# Editing a minibinder against a predicted phage repressor

An arginine on a loop of the target, a predicted bacterial phage repressor, stood out at this binding site: it carried a positive charge at the edge of a strand surface rich in isoleucines. A 63-residue minibinder was edited against this site, each round starting from the best design so far. All structures, and all verdicts on whether binding rose, fell or held, were computed rather than measured.

Target sequence: MSEETNQLTDMNSECGSSEPYALQVTDNSMEPEFPKDCIVIVDPSGSCVDGQYIFVEYDGVRWFRRFKEIDGDKYLLAVNDEYPEIKLDNSYDVIGIIVQKNVKREITHYN

Starting binder sequence: QSPEERELIDMFDVYREALKELGVEEPIIYSLKALRRFYRRNRRGRSKRQLIDGMKELLRAQQ

Co-folded model of the target and the binder:
Amino acid sequence: MSEETNQLTDMNSECGSSEPYALQVTDNSMEPEFPKDCIVIVDPSGSCVDGQYIFVEYDGVRWFRRFKEIDGDKYLLAVNDEYPEIKLDNSYDVIGIIVQKNVKREITHYN
Amino acid sequence: QSPEERELIDMFDVYREALKELGVEEPIIYSLKALRRFYRRNRRGRSKRQLIDGMKELLRAQQ
């Protein structure tokens, strides 16, 4: 079926990758908070805290999810509750933290 | 909305159209600073069509 064919580049080796990136949301897993086709700005970070929206690599897949920590256990949650939670039992790589979204000519800022 | 935020909004309108016309089905990660630099340098004296075409060239060169 459709595979990732976009220009997502491997950011693992770039010293200059500390600057924020633009990314278009392509599915409905983060609706209603992040509607499909909205633009998010990702601040490159190797770490995150409970409650943040993040871009992360886990099990060979890149996920846009909410990071949640409960009693030392870590989870990736979709905003859309039709999607299952993912428990992070193995190593994962935080690509960055969502700091802004643009929806229908409106900007929202996130910590 | 601040003038800076309005500029970003206008720029993202161009960016979304460029992505749509390129036919990209997966997310493109692109430097916000580079997008803003392109937009600021090219917006004067150009139509939206010209900006979209220029941004498509910018995004293709990433490959």

In the starting model, that arginine, target Arg105, formed salt bridges with Asp10 and Asp13 of the binder's first helix. The same helix lay across target Ile39, Ile41 and Ile107. The binder's following loop and the start of its second helix ran alongside target residues Glu19 to Leu23, making backbone hydrogen bonds with Pro20 and Ala22.

Round 1. The triple edit p.Leu8Tyr + p.Tyr30Arg + p.Lys33Ala in the binder was predicted to weaken binding greatly. Binder Leu8 had rested against target Ile107, binder Tyr30 had paired its backbone with target Ala22, and binder Lys33 had only grazed target Glu19. The variant could not be placed reliably on the target, so its new contacts were unknown and no single edit could be blamed. The starting design was kept.

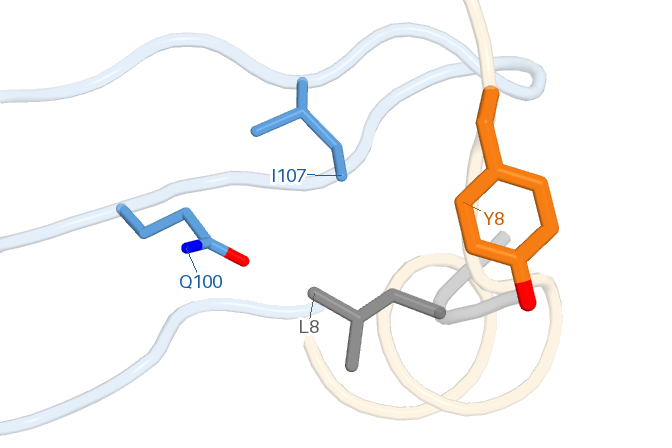
The p.Leu8Tyr edit, with the variant laid onto the earlier pose, showing the old side chain in gray, the new one in orange, and target Gln100 and Ile107 in blue. Throughout, dashed lines are the polar contacts of just the one model drawn; the text counts only contacts that most of the models share.

Round 2. In the prediction, the p.Arg60His variant looked like neither a better nor a worse binder than the best design so far. Position 60 sat in the binder's third helix, where neither arginine nor histidine kept a lasting contact with the target, which probably explained the indifference. Elsewhere, binder Lys33 settled against target Glu19. The edit was not retained.

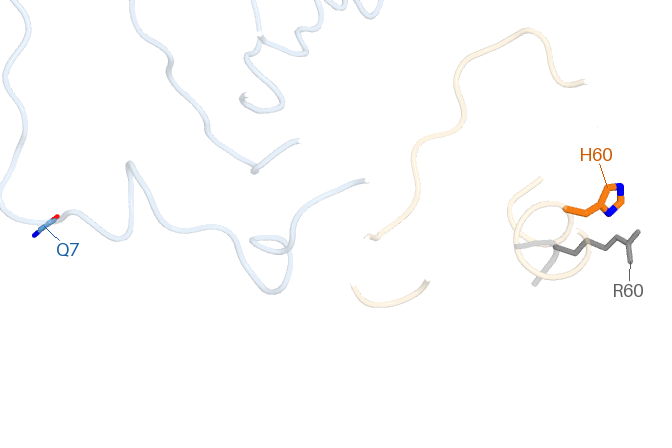
The p.Arg60His edit, shown with target Gln7.

Round 3. The p.Tyr30Met variant of the binder gained predicted affinity. This loop residue made a hydrogen bond with target Ala22 both before and after the edit, a bond between backbones that did not directly involve the side chain. The only contact to change was that of binder Pro27 with target Thr26, which disappeared, so the contacts did not explain the gain. Met30 was carried forward.

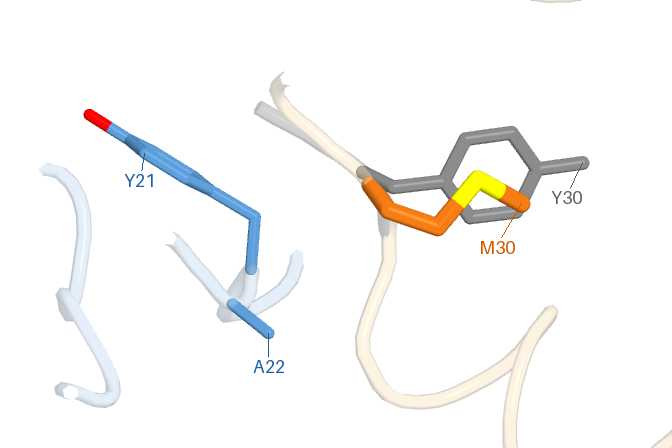
The p.Tyr30Met edit, shown with target Tyr21 and Ala22.

Round 4. The p.Phe12Gln + p.Ile28Val + p.Ser31His variant was expected to leave the binder less able to bind the target. In the first helix, Phe12 had pressed against target Ile39, Ile41 and Asn102. Glutamine kept Ile39 and hydrogen-bonded to target Gln100 and Asn102, but lost Ile41. In the binder's loop, Val28 remained marginal, while His31 exchanged serine's hydrogen bond to target Glu19 for contact with target Tyr21. The new polar bonds may not have repaid the loss of an aromatic ring, though the edits could not be judged separately. All were discarded.

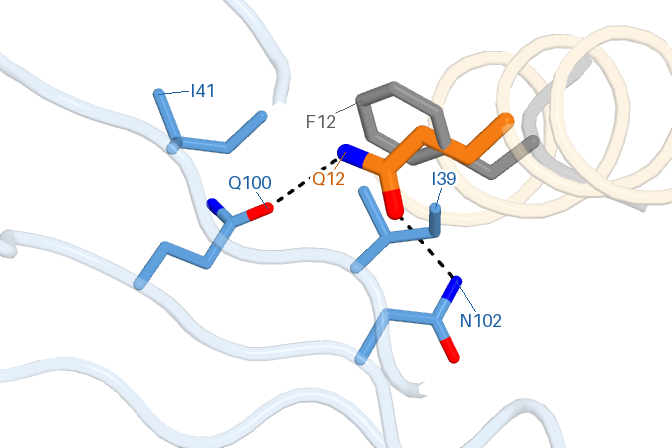
The p.Phe12Gln edit, with the old binder laid onto the new pose, beside target Ile39, Ile41, Gln100 and Asn102.

Round 5. Here p.Asp10Tyr was examined, and predicted binding was sharply diminished by it. Asp10, in the binder's first helix, had formed a salt bridge with target Arg105. With tyrosine there, the model found no dependable arrangement of the complex. A bulky, neutral ring cannot offer an arginine the opposite charge that a carboxylate does, a plausible reason for the decline. Asp10 stayed.

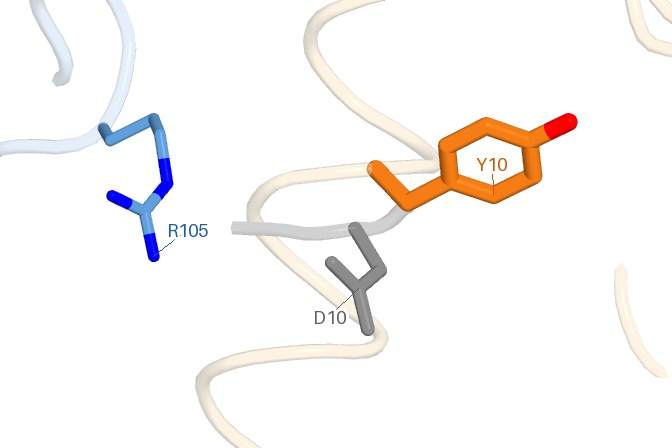
The p.Asp10Tyr edit, shown with target Arg105.

Round 6. The binder carrying p.Lys33Tyr roughly matched the best design so far in computed binding. In the Met30 design, Lys33 of the second helix had touched target Glu19 and formed a salt bridge with it. Tyrosine gave up the charge pairing but lay against target Glu19 and Pro20. The added packing may have offset the lost bridge, or neither may have mattered much. Lys33 was kept.

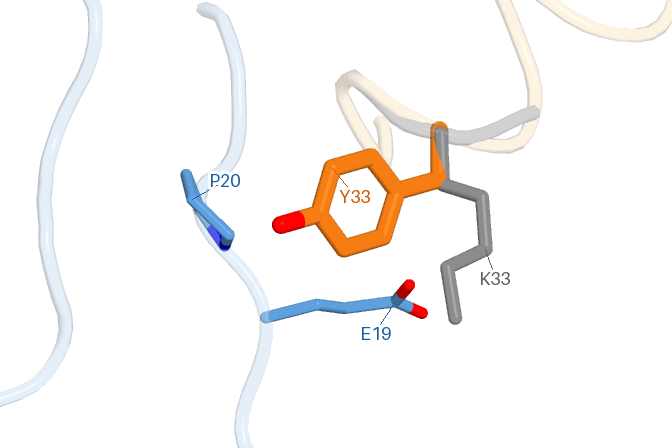
The p.Lys33Tyr edit, shown with target Glu19 and Pro20.

Round 7. The combination p.Glu5His + p.Leu19Asn + p.Leu35Phe in the binder weakened modelled binding severely. Binder Glu5 had leaned on target Ile107 and hydrogen-bonded to target His109. Farther along the first helix, Leu19 had met target Gln24, while Leu35 in the second helix had scarcely reached target Ala22. No trustworthy complex emerged for the variant. Disturbing both ends of the first helix may have been costly, but the share of each edit was unknown, and none was kept.

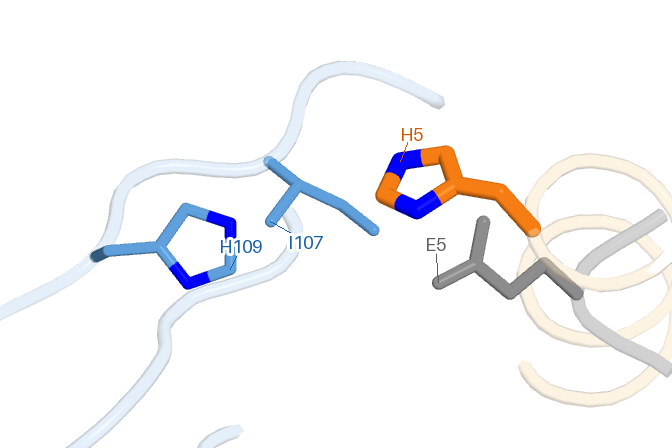
The p.Glu5His edit, shown with target Ile107 and His109.

Round 8. The p.Ile9Trp + p.Tyr15Leu + p.Leu19Gln variant looked, as modelled, like a far worse binder than the best design so far. All three edits fell on the contact face of the first helix, where Ile9 had met target Arg105 and Ile107, Tyr15 had covered target Ala22 and Ile39, and Leu19 had touched target Gln24. The variant's placement was too uncertain to read. Reshaping so much of that face probably spoiled its fit, and the variant was dropped.

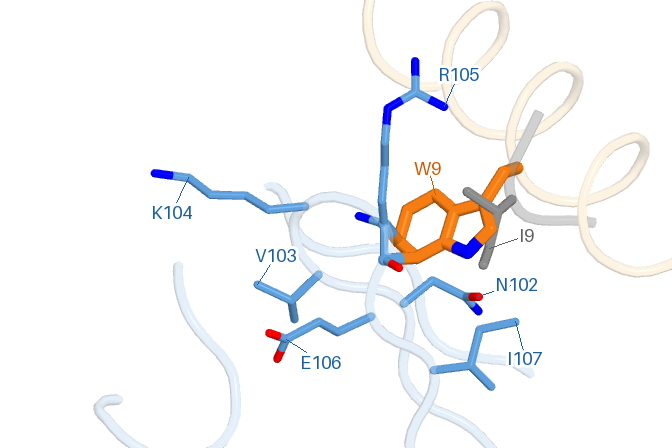
The p.Ile9Trp edit, shown with the target stretch from Asn102 to Ile107.

Round 9. The p.Ser31Lys variant of the binder lost a great deal of predicted affinity. Ser31, in the binder's loop, had nestled against target Glu19 and hydrogen-bonded to it. Lysine might have seemed a natural partner for a glutamate, yet no convincing bound structure was found. One reading was that its long side chain fitted poorly between binder residues 30 and 32, whose backbones were held close to the target. Ser31 remained.

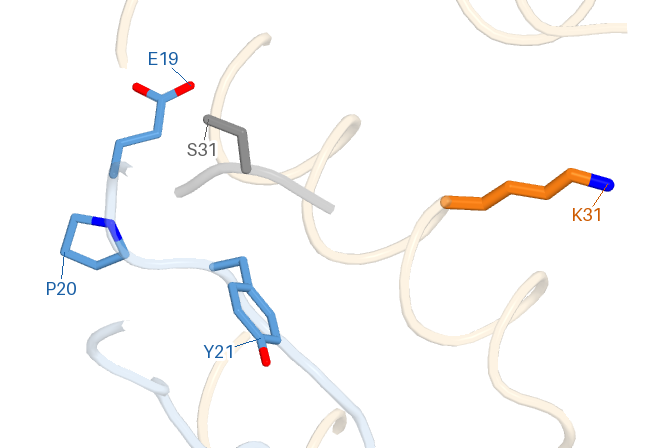
The p.Ser31Lys edit, with the variant laid onto the earlier pose, beside target Glu19, Pro20 and Tyr21.

Round 10. The p.Phe12Tyr edit was expected to leave the binder far better able to bind the target. The ring kept its contacts with target Ile39, Ile41 and Asn102, and the residue now also hydrogen-bonded to target Gln100. Elsewhere, binder Gln1, Tyr15 and Arg16 gained hydrogen bonds to the backbones of target Arg105, Ala22 and Asp37, respectively. Tyrosine appeared to suit a hydrophobic patch with a polar rim, since it added a hydroxyl without sacrificing the ring. The design with Tyr12 and Met30 became the best design so far.

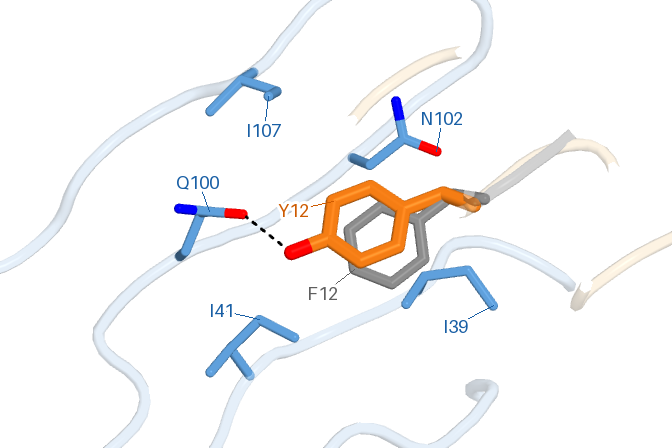
The p.Phe12Tyr edit, with the old binder laid onto the new pose, beside target Ile39, Ile41, Gln100, Asn102 and Ile107.

Round 11. When p.Glu5Ile + p.Leu8Val + p.Arg16Gly was examined, computed binding was greatly diminished. Binder position 5 lost its hydrogen bond to target His109 and only brushed target Ile107, which binder Val8 still contacted. Removing the binder's Arg16 side chain erased its bonds to target Asp37 and Asn102. New hydrogen bonds, from the binder's Gly16 backbone to target Gln24 and from binder Asp13 to target Asn102, apparently did not compensate. Glycine also tends to destabilize helices, though its effect was not isolated. The edits were set aside.

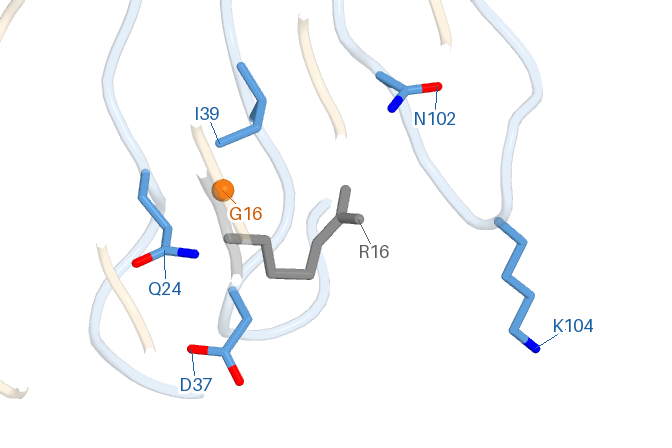
The p.Arg16Gly edit, shown with target Gln24, Asp37, Ile39, Asn102 and Lys104.

Round 12. Carrying p.Ile29Leu, the binder was about level with the best design so far in predicted binding. Isoleucine at this loop position had lain against target Tyr21 and Leu23. Leucine, equal in size but branched differently, kept those contacts and reached target Phe55, while binder Pro27 parted from target Thr26. The hydrophobic packing seemed to have been rearranged with little net benefit, and Ile29 was kept.

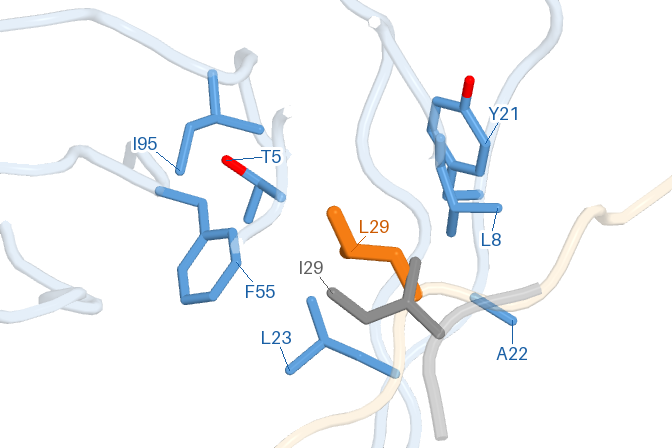
The p.Ile29Leu edit, shown with target residues including Tyr21, Leu23, Phe55 and Ile95.

Round 13. The reversion p.Met30Tyr in the binder was predicted to weaken binding. The backbone bond to target Ala22 survived, but binder Tyr15 lost its own hydrogen bond to that residue, binder Pro27 left target Thr26, and binder Lys33 lost its salt bridge with target Glu19. The result agreed with round 3 and suggested that side chain 30 acted indirectly, perhaps through the seating of the loop. Met30 stayed.

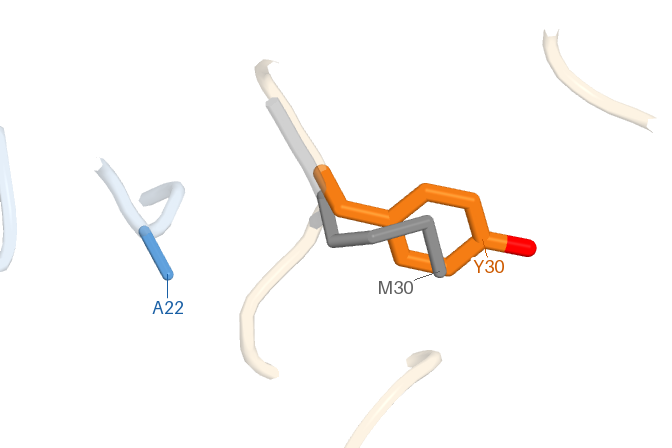
The p.Met30Tyr edit, shown with target Ala22.

Round 14. The p.Tyr12Leu variant looked in the prediction like a worse binder than the best design so far. Leucine still touched target Ile39 and Asn102, but it neither reached target Ile41 nor bonded to target Gln100. Binder Gln1 and Arg16 also lost their hydrogen bonds to the target. Hydrophobic character alone seemed insufficient without tyrosine's length and polar tip, and Tyr12 was retained.

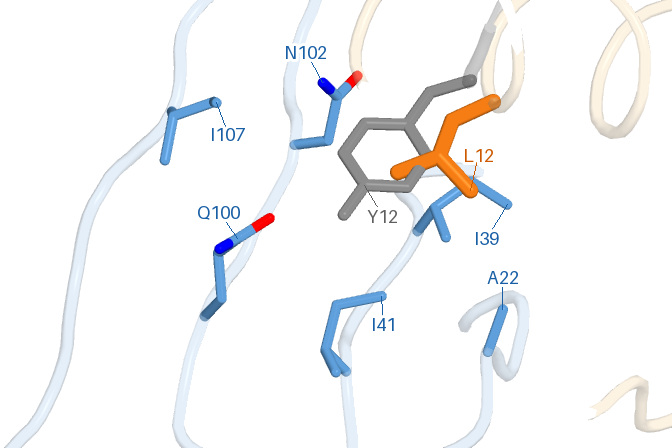
The p.Tyr12Leu edit, shown with target residues including Ile39, Ile41, Gln100 and Asn102.

Round 15. The p.Glu5Ile variant of the binder suffered a large loss of computed affinity. Glutamate had rested on target Ile107 and hydrogen-bonded to target His109, whereas isoleucine hardly met either. Binder Gln1 lost its bond to the backbone of target Arg105, although binder Tyr12 gained contact with target Ile107. This edit from round 11 was thus damaging by itself, probably because a branched, nonpolar side chain could not replace glutamate's reach and hydrogen bond. It was rejected.

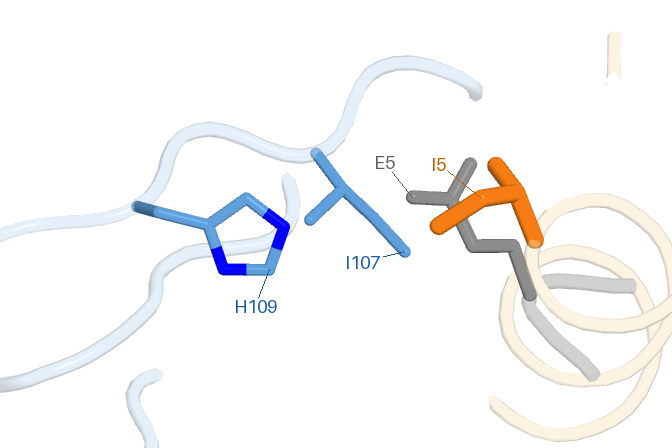
The p.Glu5Ile edit, shown with target Ile107 and His109.

Round 16. The p.Ile29Tyr edit was expected to leave the binder about as able to bind the target as before. Tyrosine preserved the packing against target Tyr21 and Leu23 and added a hydrogen bond to target Arg62. Meanwhile, binder Tyr15 lost its bond to target Ala22, binder Pro27 its contact with target Thr26, and binder Lys33 its bridge to target Glu19. The position evidently had room for a ring, but gains and losses may have cancelled. The edit was not adopted.

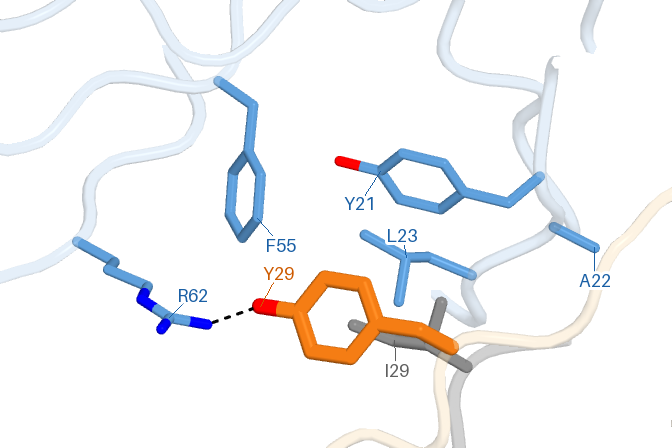
The p.Ile29Tyr edit, shown with target Tyr21, Ala22, Leu23, Phe55 and Arg62.

Round 17. Here p.Tyr15Phe + p.Ile29Leu + p.Met30Tyr was examined, and predicted binding was enhanced. Binder Phe15 lost tyrosine's hydrogen bond but still covered target Ala22 and Ile39. Binder Leu29 extended the packing from target Tyr21 and Leu23 to Val42 and Phe55, binder Pro27 shifted from target Thr26 to Phe55, and binder Tyr30 kept the backbone pairing. Alone, p.Ile29Leu had been neutral and p.Met30Tyr unfavorable. Phenylalanine may have suited its nonpolar neighbors better, or the edits may have cooperated, but p.Tyr15Phe was never tested alone. All three were carried forward.

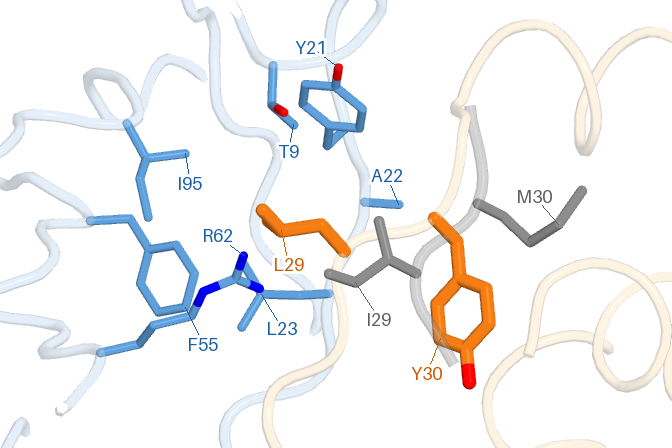
The p.Ile29Leu + p.Met30Tyr edits, shown with target residues including Tyr21, Ala22, Leu23 and Phe55.

Round 18. The binder carrying p.Tyr12Ala underperformed the best design so far in modelled binding. Alanine stayed in touch with target Ile39 and Asn102 but lost target Ile41 and the bond to target Gln100. Binder Arg16 again let go of target Asp37 and Asn102. The resemblance to round 14 suggested that tyrosine both filled this patch and helped position the arginine one helical turn away. Tyr12 was kept.

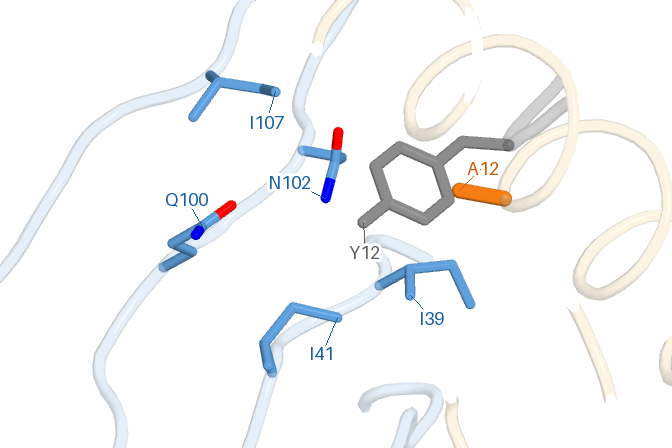
The p.Tyr12Ala edit, shown with target Ile39, Ile41, Gln100, Asn102 and Ile107.

Round 19. The single edit p.Lys33Tyr in the binder left predicted binding essentially as it was. In this design Lys33 only skimmed target Glu19, and tyrosine again lay against target Glu19 and Pro20. With no salt bridge to forfeit this time, the added contact still brought no clear gain, which suggested that this position contributed little. The edit was not kept.

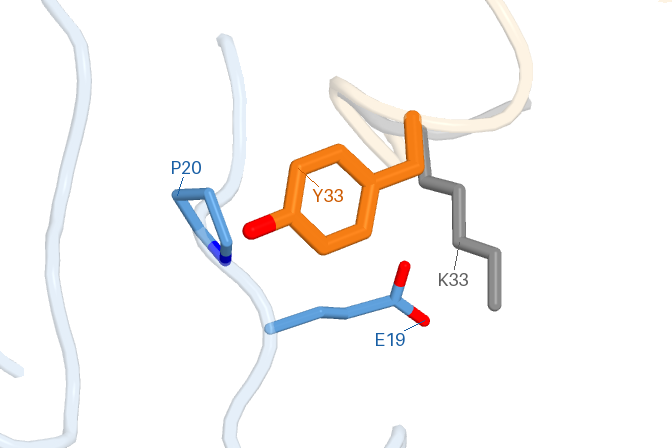
The p.Lys33Tyr edit, shown beside target Glu19 and Pro20.

The best design overall came from round 17 and was predicted to bind far better than the starting design, with a confidently modelled interface. Because position 30 had returned to tyrosine, its net difference from the start was p.Phe12Tyr + p.Tyr15Phe + p.Ile29Leu.

Final binder sequence: QSPEERELIDMYDVFREALKELGVEEPILYSLKALRRFYRRNRRGRSKRQLIDGMKELLRAQQ

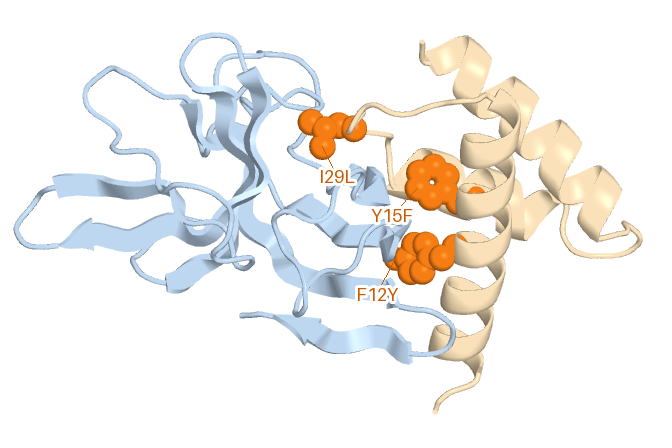
The whole final complex, with the target in pale blue, the binder in pale orange and the side chains that differ from the start as orange spheres.

Against this target, the predictions favored a first helix that combined hydrophobic packing with well-placed polar groups. The clearest preference was for tyrosine at binder position 12, covering target Ile39 and Ile41 while bonding to target Gln100. They also favored glutamate at binder position 5, facing target His109, and aspartate at position 10, facing target Arg105. Binder Leu8, Ile9, Phe15 and Leu19 supplied further packing, and binder Asp13 and Arg16 supplied polar contacts, though none of these positions was edited alone.

In the binder's loop, the favored design paired its backbone with target Ala22, kept a small serine at position 31 and set Leu29 against target Tyr21, Leu23, Val42 and Phe55, with binder Leu32 continuing the backbone pairing at target Pro20. Binder position 29 tolerated isoleucine, leucine or tyrosine. Methionine beat tyrosine at position 30 in direct comparisons, although the best combination carried tyrosine, and the edits at positions 33 and 60 made little difference. The predictions argued against shrinking binder residue 12 to leucine or alanine, putting hydrophobic side chains in place of the acids at 5 and 10, and placing lysine at 31.